Biochemist: Which surface of this betaproteobacterial acyl-CoA thioesterase does the 88-residue minibinder cover?

Target: MASATPRDFVWRVRVYYEDTDAGGVVYYANYLRFFERCRTEWLRALGFGQRELAERDGVLFVVAEAEIRYLRPAQLDDEIDIDAHVAQRFASYVVFEQQGRRGSELLCRGRVKVACLDARTRKPTRLPAALVALLSSTTGVQPMRPTMSPPGKTKNA

Starting binder: MKVTSKLKGKSITIEEEGDEMTVKVNNPELIVLLFGPDDDDDDELLSSISLDDLKEIENQLKEMAKAFPSKRAKSLLKYMIKKVKKRQ

Structural biologist: It covers a strand and a neighbouring helix. The binder's third strand pairs with the target's backbone from Ala64 to Tyr70, while two binder helices meet the target's Tyr28, Ala29, Leu32 and Val63. Every structure and binding effect here is computed, not measured.

Biochemist: Each variant mutates the parent, the best binder so far. What about lysine in place of Glu20, threonine for Val23, leucine for Phe35 and glutamate for Arg72?

Structural biologist: Predicted affinity decreases. Contacts persist, and Thr23 adds a hydrogen bond to the target's Tyr70, so they don't explain the loss. The parent stays.

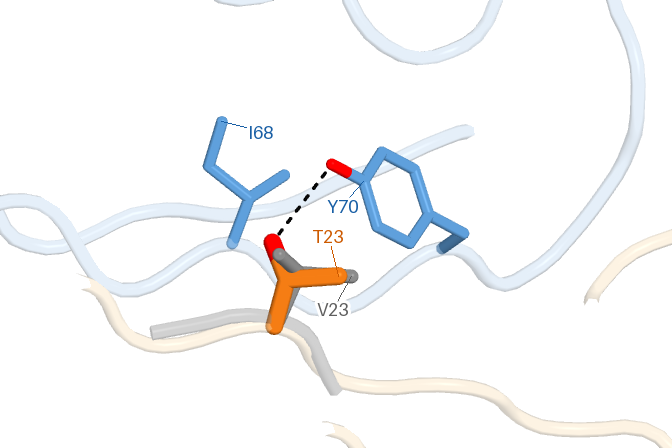
Threonine replacing Val23 near Ile68 and Tyr70, with the old side chain gray, the new orange and target residues blue. In every panel, a dashed line is a polar contact in that particular model; the description keeps to bonds found in a majority of the models.

Biochemist: Arginine in place of Pro28, tryptophan for Phe35, tyrosine for Glu44 and valine for Leu76?

Structural biologist: Predicted affinity decreases sharply, and the binder cannot be placed reliably. All four originals touched the target, so the cause is unresolved.

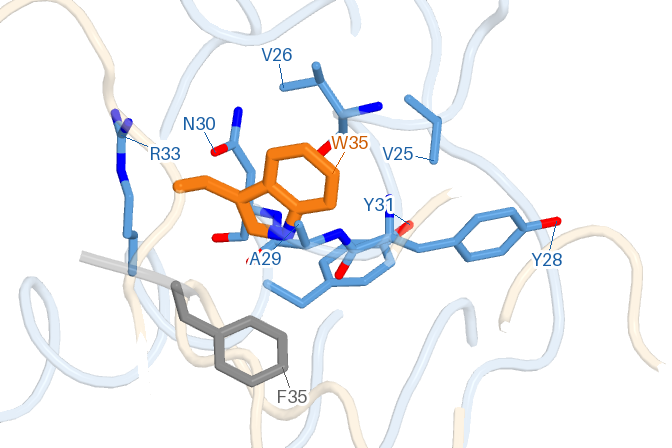
Tryptophan replacing Phe35, overlaid on the parent's pose near the target's Tyr28, Ala29 and Arg33.

Biochemist: Serine in place of Val23 and tryptophan for Val25?

Structural biologist: This comes out far behind in the prediction. Ser23 hydrogen-bonds to the target's Tyr70 and Trp25 leans on its Ala66, but the binder's Asn27 loses its backbone bond to target Ala64. The bulky ring may disturb the pairing.

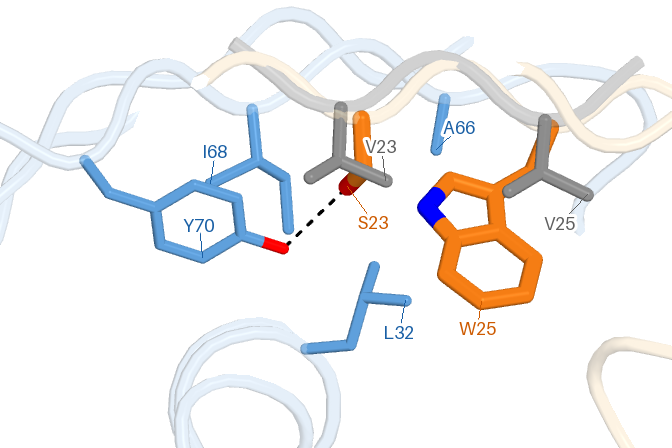
Serine at 23 and tryptophan at 25 near the target's Leu32, Ala66, Ile68 and Tyr70.

Biochemist: Leucine in place of Val23 and methionine for Phe35?

Structural biologist: Predicted affinity increases, making this the parent. Leu23 keeps the backbone bond to the target's Ile68, while flexible Met35 trades target Ala29 for Glu36 and Val63. The binder's Leu34 and Leu76 gain contacts with target Leu32 and Tyr28. Broader hydrophobic packing may outweigh Asn27's lost backbone bond.

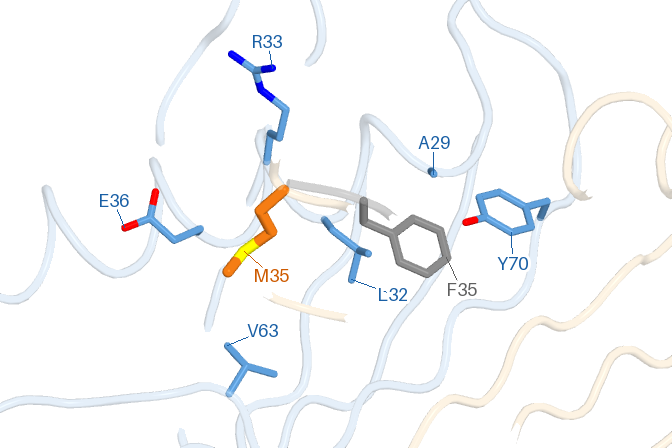
Methionine replacing Phe35 near the target's Leu32, Glu36 and Val63.

Biochemist: Lysine in place of Asn26, tyrosine for Ile31, phenylalanine for Met35 and lysine for Pro37?

Structural biologist: It is superior by the score and becomes the parent. On the target, Tyr31 covers Val63 and Ala66, Phe35 returns to Ala29 and Leu32, and the lysines lie near the acidic Glu65 and Glu36. The binder's Asn27 regains its backbone bond. Aromatic cover and complementary charge may both help.

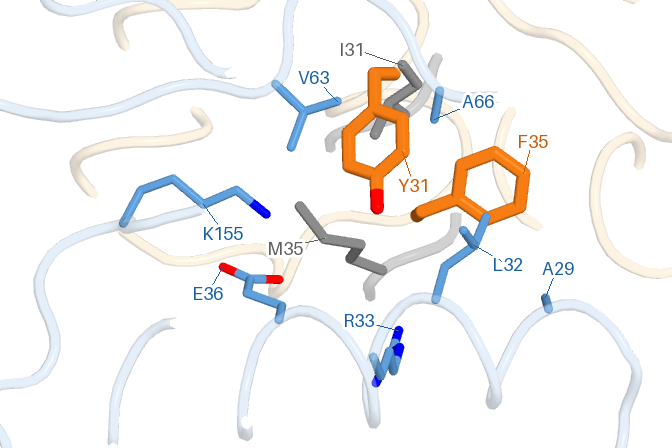
Phenylalanine at 35 and tyrosine at 31 near the target's Ala29, Leu32, Val63 and Ala66.

Biochemist: Alanine in place of Glu20, proline for Thr22, arginine for Lys26 and serine for Asp42?

Structural biologist: The variant is inferior by the score, despite new salt bridges elsewhere. Ala20 forfeits the one to the target's Arg69, and proline, lacking a backbone NH, may strain the strand.

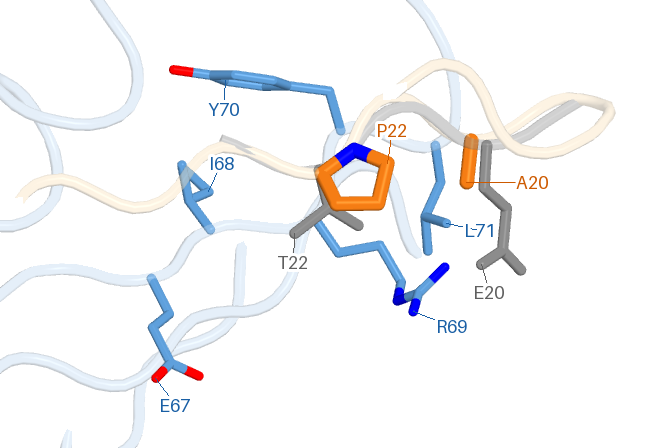
Alanine at 20 and proline at 22 near the target's Glu67, Arg69 and Leu71.

Biochemist: Methionine in place of both Asp19 and Thr22, tyrosine for Leu23 and histidine for Lys26?

Structural biologist: Predicted affinity decreases. Tyr23 adds contacts with the target's Leu32 and Tyr70, but His26 only grazes its Glu65. Losing lysine's charge might matter.

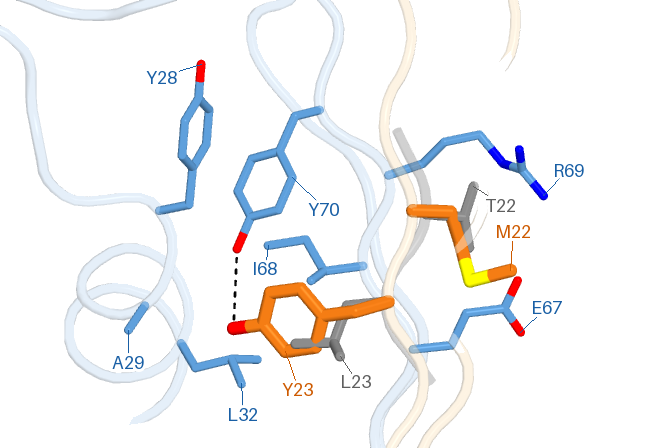
Tyrosine at 23 and methionine at 22 near the target's Leu32, Ile68, Arg69 and Tyr70.

Biochemist: Threonine in place of Asp41 and methionine for Ser75?

Structural biologist: Predicted affinity is essentially unchanged, so the parent stays. Thr41, in the second helix, gives up a salt bridge to the target's Arg122, while Met75 reaches its Asp21.

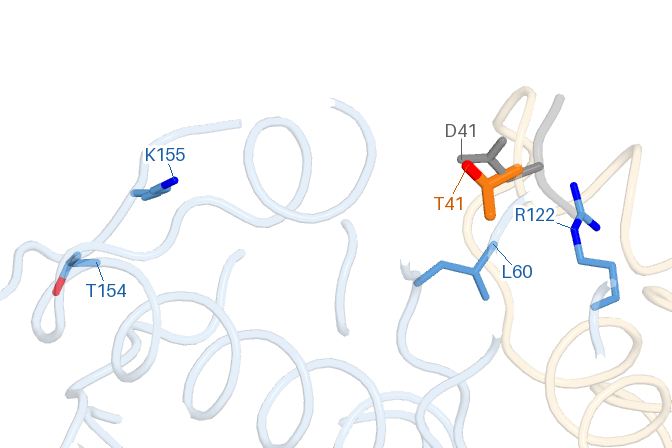
Threonine replacing Asp41 near the target's Leu60 and Arg122.

Biochemist: Methionine in place of Asn27 and threonine for Tyr31?

Structural biologist: Predicted affinity decreases steeply. Met27 preserves the backbone bond. Thr31 hydrogen-bonds to the backbone of target Val63 but leaves Ala66, suggesting that a small polar group cannot replace the ring.

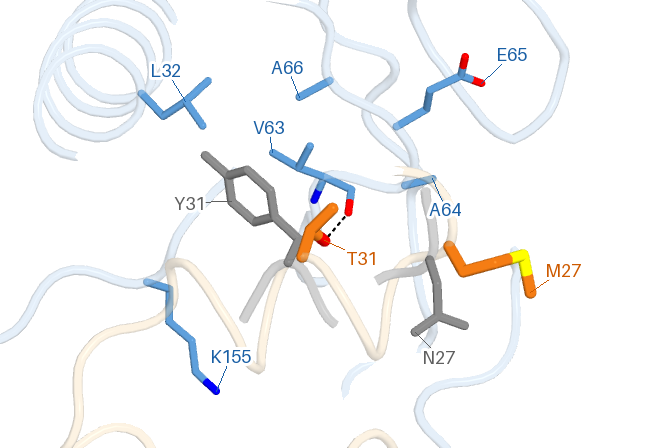
Threonine at 31 and methionine at 27 near the target's Val63, Ala64 and Ala66.

Biochemist: Threonine in place of Ser70 and arginine for Lys82?

Structural biologist: The prediction puts it about level. Both mutations are conservative, and neither position steadily touches the target.

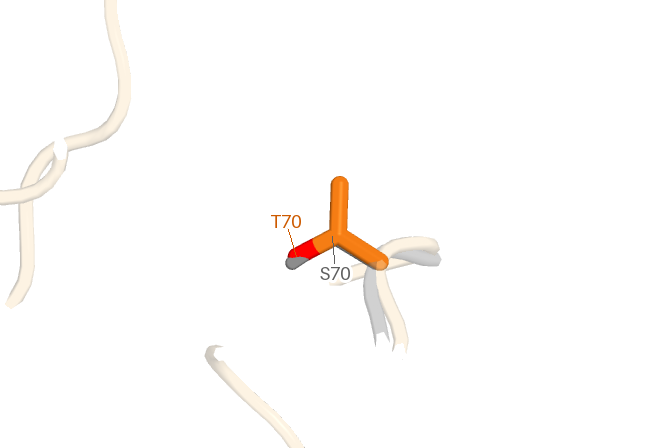
Threonine replacing Ser70, with no target residue close enough to draw.

Biochemist: Proline in place of Asp39, serine for Asp42, tyrosine for Leu76 and glutamine for Tyr79?

Structural biologist: It roughly ties by the score. Tyr76 trades the target's Ala29 for Tyr70, and Gln79 exchanges a hydrogen bond to target Arg33 for one to Tyr28's backbone. The fourth helix seems adaptable.

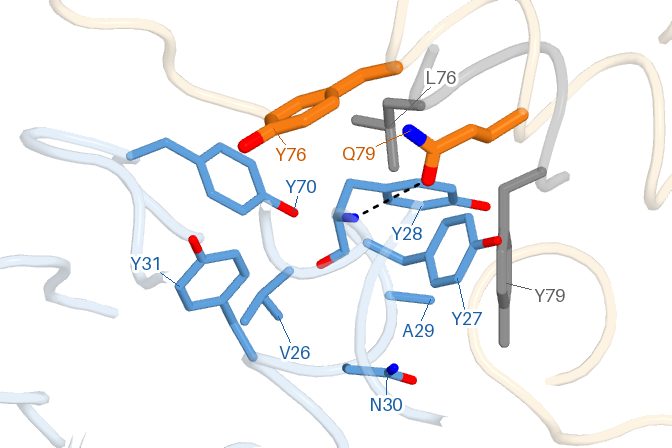
Glutamine at 79 and tyrosine at 76 near the target's Tyr27, Tyr28 and Tyr70.

Biochemist: Glutamate in place of Asp40 and threonine for Asp41?

Structural biologist: Predicted affinity holds steady. The bridge to target Arg122 disappears with no replacement, so it appears dispensable, perhaps because water competes for those charges.

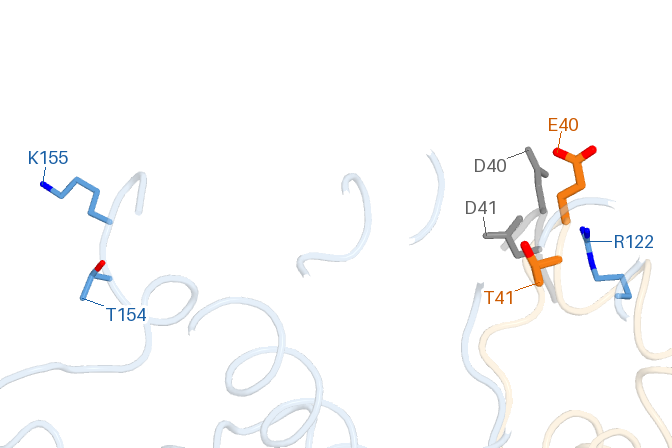
Threonine at 41 and glutamate at 40 near the target's Arg122 and Lys155.

Biochemist: Phenylalanine in place of Val25, isoleucine for Pro28, glutamate for Asp39 and methionine for Tyr79?

Structural biologist: This comes out behind in the prediction. Phe25 reaches the target's Ala66 as the binder's Tyr31 loses it, suggesting competition for space. Met79 also drops the hydrogen bond to target Arg33.

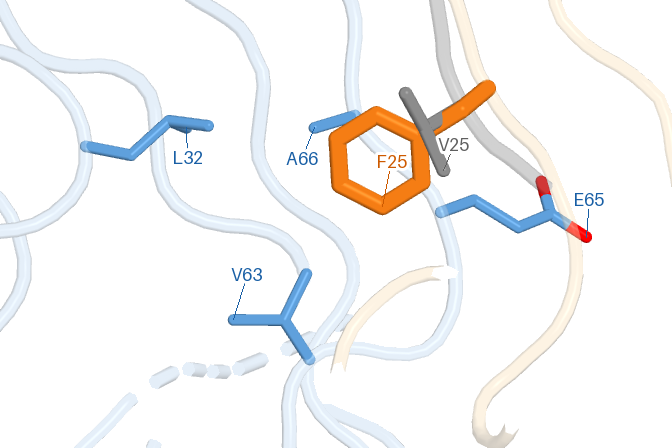
Phenylalanine replacing Val25 near the target's Leu32, Val63 and Ala66.

Biochemist: Isoleucine in place of Ser11 and threonine for Asp41?

Structural biologist: Predicted affinity is about the same. Position 11 makes no lasting contact, and Thr41 merely brushes the target's Arg122, again without apparent cost.

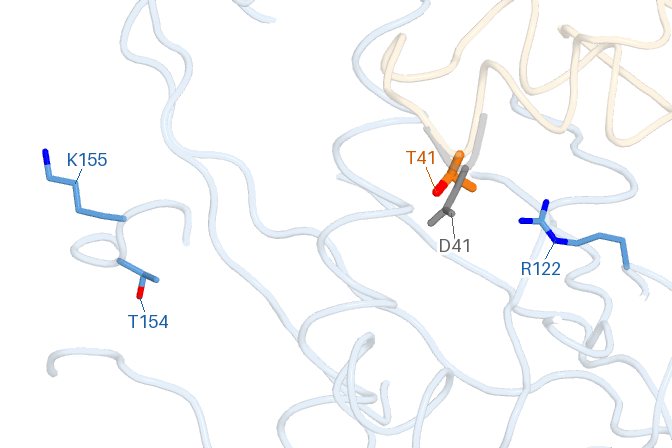
Threonine replacing Asp41 near the target's Arg122, Thr154 and Lys155.

Biochemist: Tyrosine in place of Glu20, glutamine for Leu23, leucine for Val25 and asparagine for Asp42?

Structural biologist: It is inferior by the score. Tyr20 cannot form the salt bridge to target Arg69. Gln23 hydrogen-bonds to target Tyr70, but putting an amide against nonpolar Ile68 may cost more than it returns.

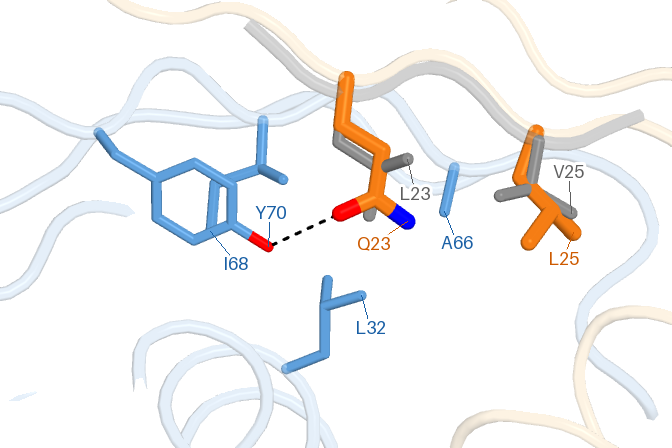
Glutamine at 23 and leucine at 25 near the target's Ala66, Ile68 and Tyr70.

Biochemist: Serine in place of both Met21 and Pro28, aspartate for Tyr31 and alanine for Tyr79?

Structural biologist: It comes out far behind in the prediction. Ser21 keeps its backbone bond but no longer rests against the target's Tyr28 and Tyr70. Asp31 puts charge beside target Val63, and Ala79 loses contact. Stripping so much hydrophobic surface probably explains it.

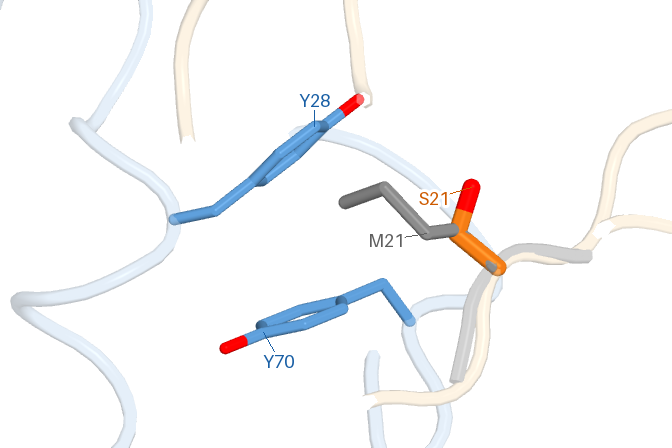
Serine replacing Met21 near the target's Tyr28 and Tyr70.

Biochemist: Leucine in place of Thr22, isoleucine for Tyr31 and tryptophan for both Gly36 and Arg72?

Structural biologist: Predicted affinity decreases, although both tryptophans add packing. Ile31 leaves the target's Ala66, and Trp36 loses glycine's backbone bond to target Arg33; either might contribute.

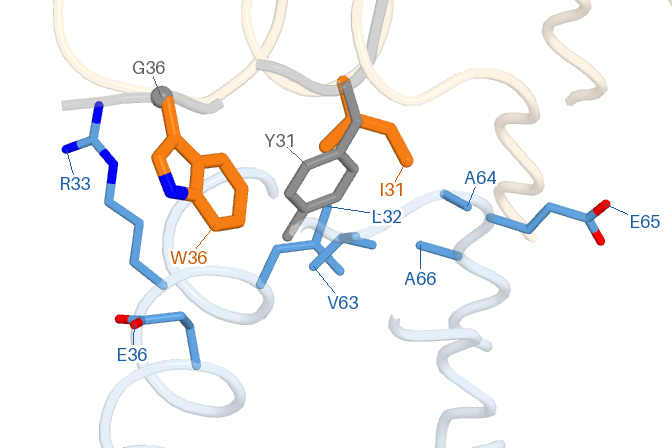
Isoleucine at 31 and tryptophan at 36 near the target's Leu32, Arg33 and Val63.

Biochemist: Threonine in place of Ser11, alanine for Pro28, leucine for Tyr31 and aspartate for Lys37?

Structural biologist: The prediction puts it behind. Leu31 touches the target from Val63 to Ala66, and Asp37 forms a salt bridge with its Arg33. Ala28 exchanges proline's packing for a backbone bond to target Ala64. These contacts give no clear explanation.

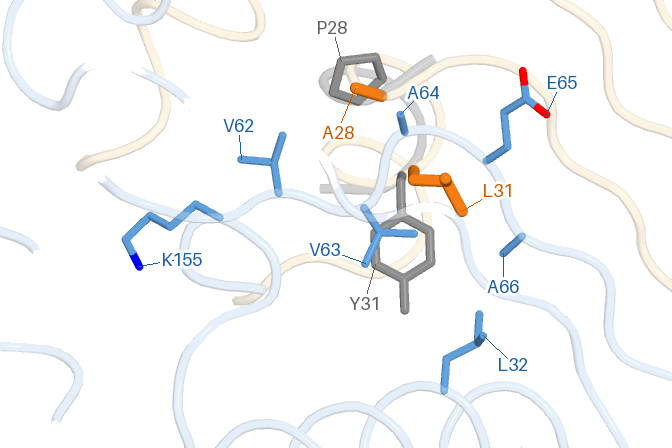
Leucine at 31 and alanine at 28 near the target's Val62, Val63, Ala64 and Ala66.

Biochemist: Which design is best overall?

Structural biologist: The fifth variant, which carries Leu23, Lys26, Tyr31 and Lys37, with Phe35 restored. It is far superior to the start by the score, with a confidently predicted interface.

Final binder: MKVTSKLKGKSITIEEEGDEMTLKVKNPELYVLLFGKDDDDDDELLSSISLDDLKEIENQLKEMAKAFPSKRAKSLLKYMIKKVKKRQ

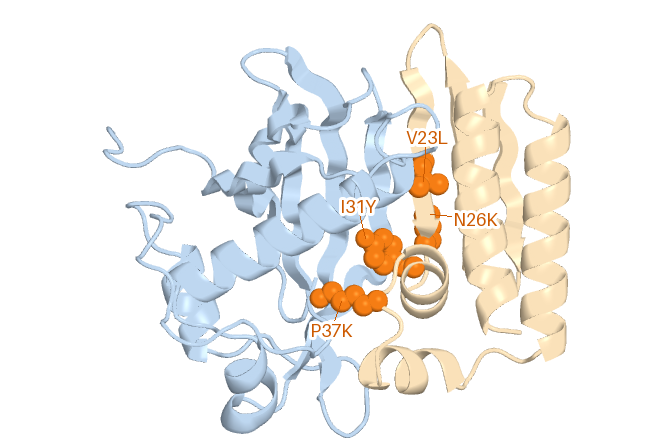
The final complex, with the target pale blue, the binder pale orange and side chains differing from the start as orange spheres.

Biochemist: What does this target want from a binder?

Structural biologist: The predictions favor backbone pairing from binder positions 21, 23, 25 and 27 to the target's Tyr70, Ile68, Ala66 and Ala64, supported by hydrophobic side chains: Met21, Leu23, a compact Val25, Pro28, and aromatic Tyr31 and Phe35. The binder's Leu76 and Tyr79 cover the region around target Ala29 but tolerate some change. Glu20 and Lys26 suit the target's Arg69 and Glu65, whereas the bridge to its Arg122 is optional.

They disfavor polar groups at binder position 23, even when these hydrogen-bond, along with larger residues at 25, replacing Pro28, and small polar residues at 31. Because mutations always came in groups, these individual preferences remain inferences.